Q: The target is a bacterial DUF882 domain-containing protein: MDKFDSQRRKLLALGGAACGLALLPGQAFATLSTPRPRVLTLSNLHTGETLKTEFFNGKSYDKDELSRLNHFFRDYRANKVKSIDPKLFDQLYRLQAMLETRKPVQLISGYRSLATNNELRSHSKGVAKHSYHTLGQAMDFHIEGVSLSNVRKAALKMRAGGVGYYPSSDFVHIDTGPVRTW

The starting minibinder is: EHIDFLELFKEYPIKELKDKFIDNIMKISDLDLSGKSKEEQAKIEKEINEKVNKELLEELKKLL

Structure prediction before any mutation:
Amino acid sequence: MDKFDSQRRKLLALGGAACGLALLPGQAFATLSTPRPRVLTLSNLHTGETLKTEFFNGKSYDKDELSRLNHFFRDYRANKVKSIDPKLFDQLYRLQAMLETRKPVQLISGYRSLATNNELRSHSKGVAKHSYHTLGQAMDFHIEGVSLSNVRKAALKMRAGGVGYYPSSDFVHIDTGPVRTW
Amino acid sequence: EHIDFLELFKEYPIKELKDKFIDNIMKISDLDLSGKSKEEQAKIEKEINEKVNKELLEELKKLL
């Protein structure tokens, strides 16, 4: 008998010494609890740049790799860099794991400087004065070969911030603000 | 029917047209749609994209 209920949905078990079955559920739970490196692979659709980075080393964020990510997410139009909320990168890492994809996250828009935002507002009625993009807390993206609806579903399951769905424009928005959807 | 402009701009990287496309995405991302239903939001997004995409295609044809 599998002492951890034998069924797959029991998925997240602890190692029970008496059971001797620290196999799939217990091992999966221990693996999820074990500090491990977090890696992102991204492409920037505007600049053509690519980046593969281990931004978390299993114990702490790597400041140099976060700096590379901040530059990668920069407002390319204004050539301005802002510190991106590292929780955004954690959301992406979890998202790729949930989608079981090795394809790069294709960044369409990251940090948006106030200068760029003000220019957009001057030419477009209804553009918001304040945006999580201007705070370095948001991104718009898609993943080649992964349906946009599946990206949205995975993001919604995280409940880690805002999730916006733009099927006509082929992107999903995520941010580190309050949990909300549109 | 759906044109993948981002892939197209990898092949034909015309800066002004690419910038216009990306500006459209940034505008759509930050529209204040509070108080609008999901159906209204989808309609607004689609109308903006159709207009901009038509303009981009016409400009691209003049250059090719």

A: All structures and binding changes here are computed predictions, not measurements.

Q: With the starting design as the reference, does the F21Y variant outperform it at binding?

A: Yes, it is predicted to. In the binder's second helix, F21 has no steady target contact, while tyrosine just grazes target S169. Binder K18 also gains a hydrogen bond to the backbone of target L45, so the benefit may be indirect. This variant becomes the reference.

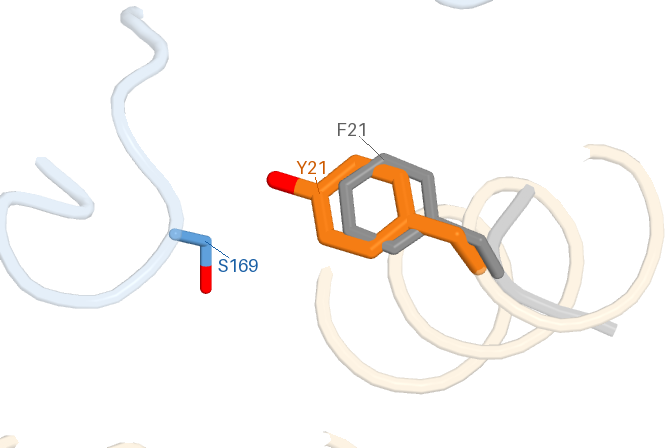
F21Y is shown with target S169, with the old side chain gray, the new one orange and the target blue. Each close-up shows one of several predicted models, with close polar atoms joined by dashes; only those that persist from model to model count as bonds in the text.

Q: How does I25E+D32I look for binding?

A: Very poor; predicted binding deteriorates sharply, with no reliable pose. Binder I25 rests against target I108, S169 and F171, while loop residue D32 shares a backbone hydrogen bond with target G126. Burying a charge in that largely nonpolar patch is a plausible cause, though neither mutation is isolated.

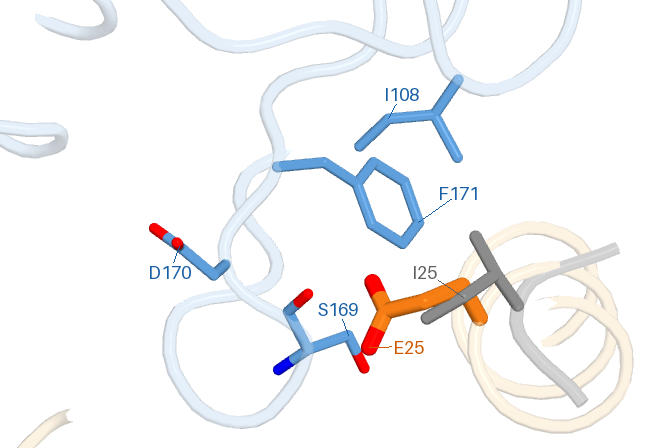
I25E is overlaid on the reference pose beside target I108, S169 and F171.

Q: Does M26E+L31T bind less well than the reference?

A: Yes, far less well in the model, which cannot place it confidently. Binder M26 lies against target R112 and T116, and L31 against target G126. Shorter, more polar side chains may sacrifice that packing.

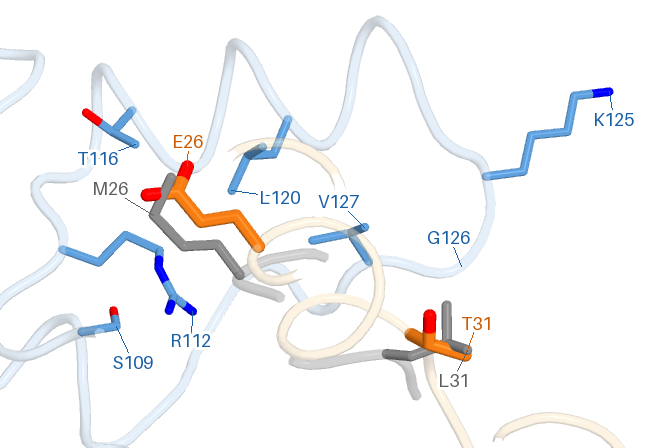
M26E+L31T is overlaid on the reference pose near target R112, T116 and G126.

Q: Does I22Q+K38L outperform the reference?

A: No, it is predicted to underperform badly, and its placement is uncertain. Binder I22 packs against target H46, whereas K38, in the third helix, only brushes target T181 and W182. That makes I22Q the likelier cause, without proving it.

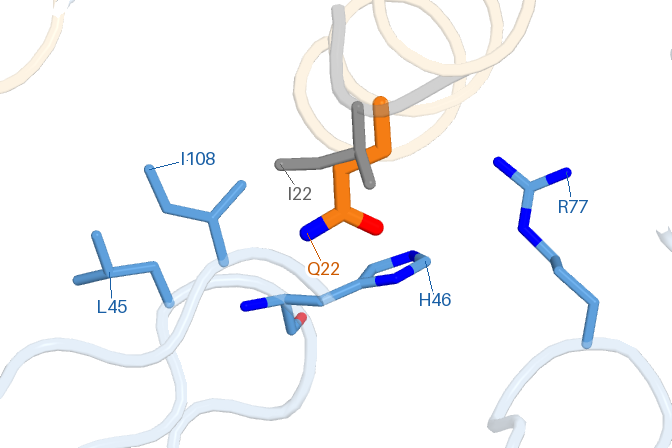
I22Q is overlaid on the reference pose beside target L45, H46 and I108.

Q: How does D30I+N49Q look?

A: Poor; modelled binding deteriorates. Binder D30 forms a salt bridge with target R112 and hydrogen bonds with S131 and the A128 backbone. Isoleucine trades these for packing against target L120 and R121. Binder Q49 loses the bond N49 makes to target S168, and binder S29 loses its bond to target H133. Either mutation could contribute.

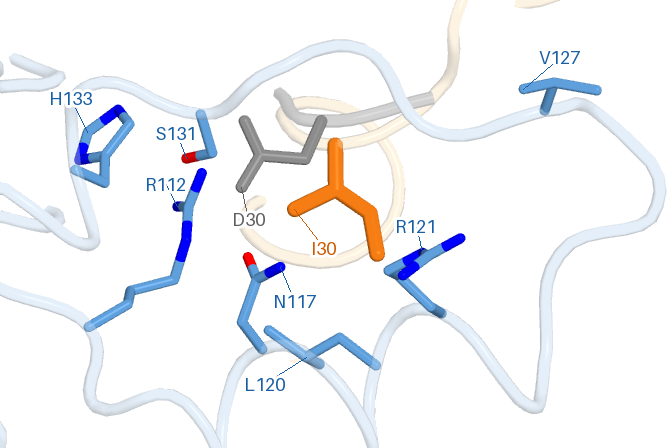
D30I is shown with target R112, L120, R121 and S131.

Q: Does K27E bind less well than the reference?

A: No, about as well, by prediction. In the second helix, both lysine and glutamate hydrogen-bond to target S124 and lie against S124 and V127, although contact with target L120 goes. Charge seems to matter little here, and the reference stays.

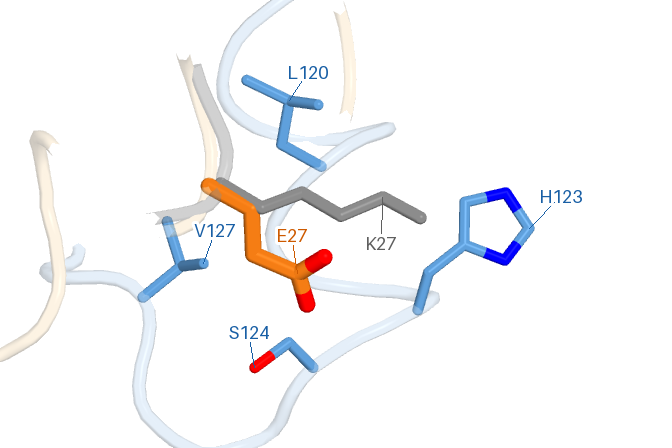
K27E is shown with target L120, S124 and V127.

Q: Does L31N+K38M outperform the reference?

A: No, computed binding is far worse, with no dependable pose. Binder L31 covers target G126, and K38 has only marginal contact. As with L31T, a polar replacement may spoil the loop's packing, but the accompanying mutation clouds that reading.

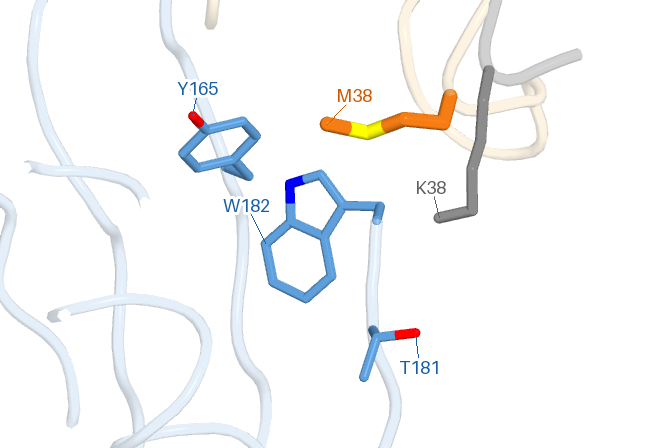
K38M is overlaid on the reference pose near target Y165, T181 and W182.

Q: How does N49Q look alone?

A: Poor; predicted binding weakens. From the third helix, N49 hydrogen-bonds to target S168 and S169, while glutamine bonds only to S169. The amide is the same, so the extra length probably misplaces it. This could also explain some or all of the D30I+N49Q loss.

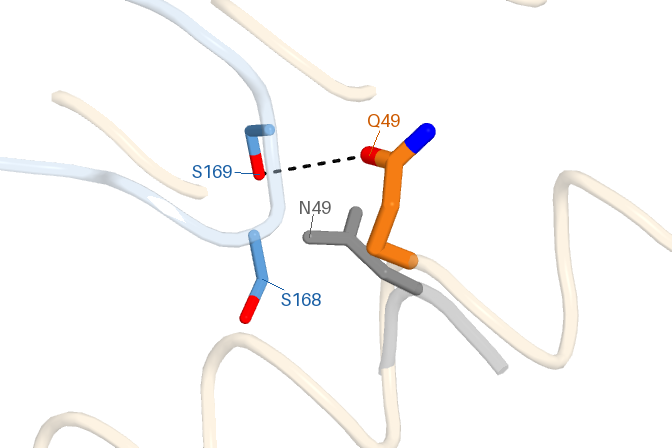
N49Q is shown with target S168 and S169.

Q: Does I28V+E45F bind less well than the reference?

A: Yes, much less well in the prediction, which finds no convincing arrangement. Binder I28 and E45 both lean on target Y166, and E45 hydrogen-bonds to target S168 and S169. Valine may leave a gap, or phenylalanine may crowd the serine loop.

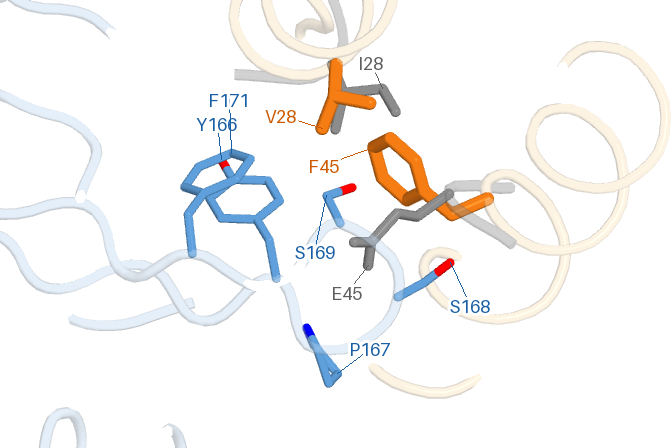
I28V+E45F is overlaid on the reference pose beside target Y166, S168 and S169.

Q: Does E45V outperform the reference?

A: No, they are predicted to perform alike. Valine gives up the glutamate's hydrogen bonds and only skims target Y166, S168 and S169, while binder M26 gains a backbone hydrogen bond to target R112. The E45 contacts therefore look dispensable, though the reference keeps E45.

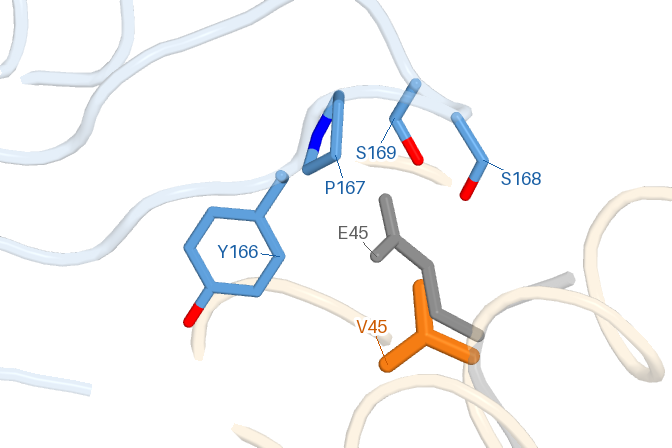
E45V is shown with target Y166, S168 and S169.

Q: How does D23E+E45Q look?

A: Very poor; modelled binding drops steeply and the pose is unresolved. Binder D23, in the second helix, forms a salt bridge with target R77. Since position 45 tolerates valine, suspicion falls on the longer acid at 23, although glutamine at 45 could bring its own problem.

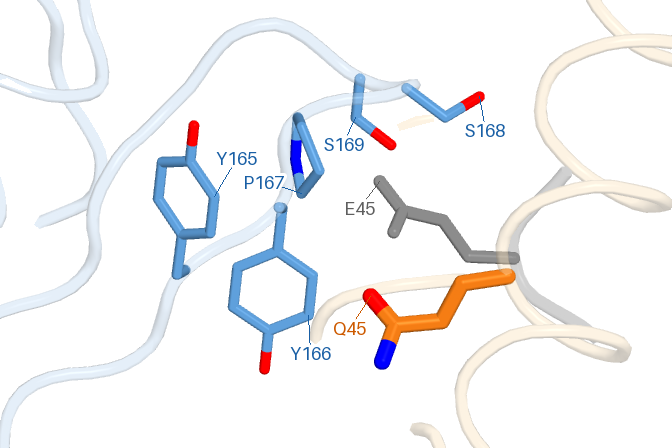
E45Q is overlaid on the reference pose near target Y166, S168 and S169.

Q: Does Y21F+N49D bind less well than the reference?

A: Yes, far less well by prediction, with no trustworthy pose. Y21F undoes the earlier gain, and N49D replaces the amide bonded to target S168 and S169 with a charged group that cannot donate hydrogen bonds. The starting design forms an interface with F21, so N49D probably adds to the damage.

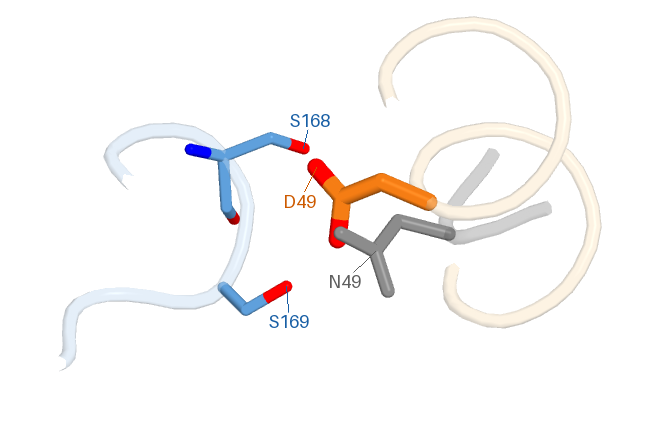
N49D is overlaid on the reference pose beside target S168 and S169.

Q: Does I25W+N49L outperform the reference?

A: No, it is expected to fall far short, and it cannot be positioned reliably. Tryptophan may be too large for the space I25 fills against target I108 and F171. Leucine's side chain cannot hydrogen-bond to target S168 or S169. The two effects cannot be separated.

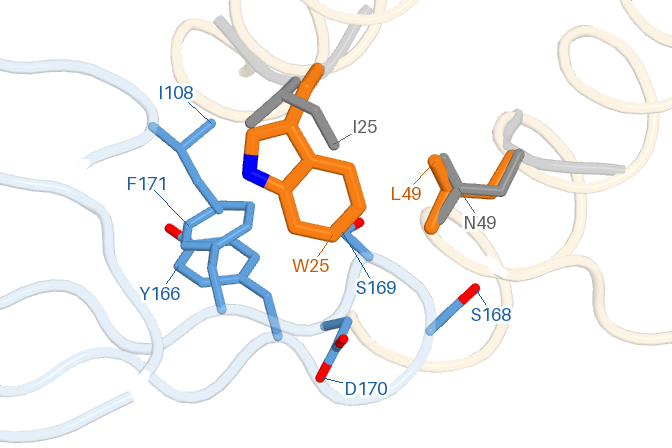
I25W+N49L is overlaid on the reference pose near target I108, S168, S169 and F171.

Q: How does L31R+E45Y look?

A: Very poor; computed binding deteriorates greatly, leaving the geometry uncertain. Arginine puts a charge where binder L31 meets target G126, and tyrosine adds bulk by target Y166 and S168. Both resemble mutations in earlier unfavorable pairs, so either could be responsible.

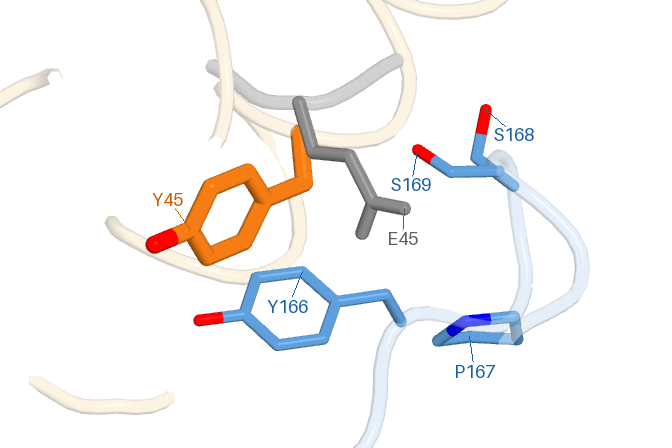
E45Y is overlaid on the reference pose beside target Y166, S168 and S169.

Q: Does H2F+M26D bind less well than the reference?

A: Yes, less well in the model. Binder position 2 has no steady target contact either way. D26 exchanges methionine's packing for salt bridges with target R77 and R112, but binder K18 and D19 lose contacts with target H46, and I25 with target I108. The new charge pairs apparently fail to repay those losses, though H2F may contribute.

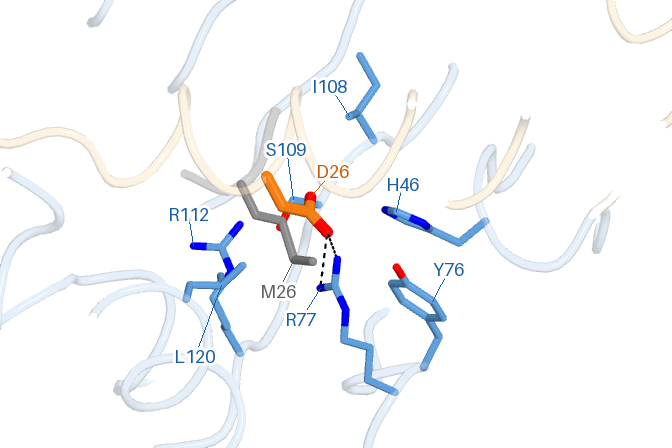
M26D is shown with target H46, R77, I108 and R112.

Q: Does L6D+K27E outperform the reference?

A: Yes, it is predicted to. In the first helix, L6 packs against target L45, whereas aspartate hydrogen-bonds to target Q106 and H142. Binder F9 and Y21 now cover L45, and Y21 also meets target I108. Binder E27 keeps the bond to target S124. Since K27E alone is neutral, L6D probably supplies the gain. Both mutations enter the reference.

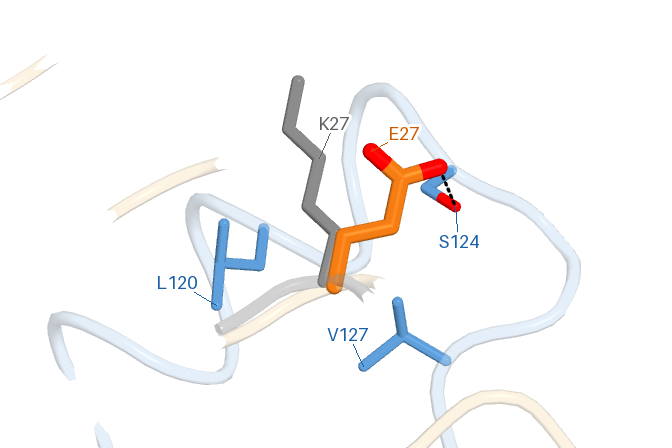
K27E is shown with target L120, S124 and V127.

Q: How does E7K+V52F look?

A: Promising: predicted binding improves. Binder E7 sits near the similarly charged target E144, and lysine removes that repulsion without forming a steady contact. Position 52, in the third helix, has no lasting target contact before or after. Charge relief is a plausible explanation, but an indirect effect of F52 is possible too. Both are carried forward.

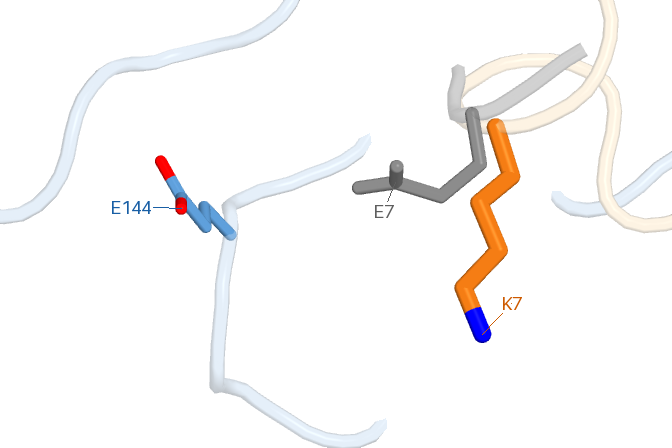
E7K is shown with target E144.

Q: Does F5L+D23K bind less well than this reference?

A: Yes, the model has it binding less well. Binder position 5 loses its faint contact with target L45. K23 packs against target R77, L120 and H123, but replaces the R77 salt bridge with neighboring positive charges. That reversal is the likelier cause, though it is not isolated.

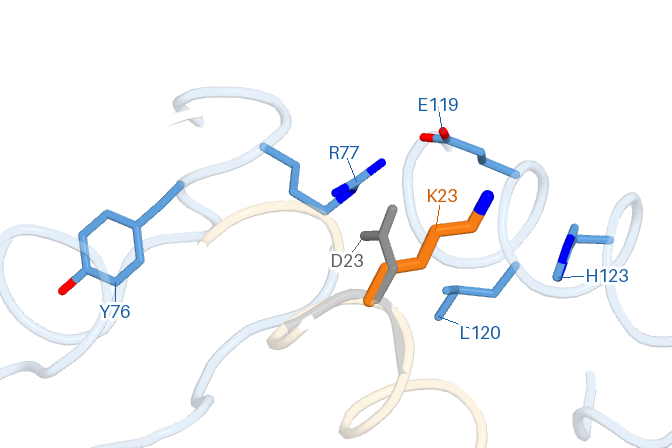
D23K is shown with target R77, L120 and H123.

Q: Which variant ranks best overall?

A: L6D+E7K+F21Y+K27E+V52F, which has a confidently modelled interface and is predicted to bind far better than the start. Its sequence is: EHIDFDKLFKEYPIKELKDKYIDNIMEISDLDLSGKSKEEQAKIEKEINEKFNKELLEELKKLL

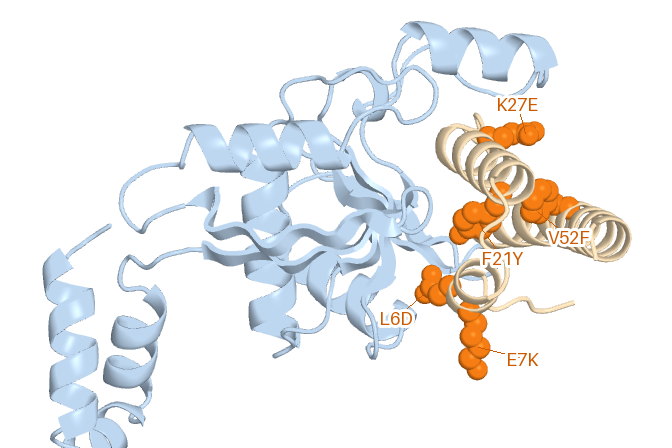
The final complex shows the target in pale blue and the binder in pale orange, with side chains that differ from the start as orange spheres.

Q: What does this target want from a binder?

A: The predictions favor a second helix that carries most of the interface with medium-sized nonpolar side chains: I22 against target H46 and I108, I25 against I108 and F171, M26 against R112, T116 and L120, and I28 against Y166 and F171. Polar anchors surround these. Binder D23 and D30 pair with target R77 and R112, and binder S29 hydrogen-bonds to target H133 and D140, although S29 is never varied.

Beyond that core, they favor leucine at binder position 31 against target G126, a short amide at 49 for target S168 and S169, aspartate at 6 for target Q106 and H142, and tyrosine at 21. Position 27 accepts either charge, and 45 accepts valine.

They disfavor lengthening N49. Less certainly, because the evidence comes from paired mutations, they argue against polar replacements for the nonpolar core or L31, large aromatics at 25 or 45, a longer acid at 23, and like charges facing target R77 or E144.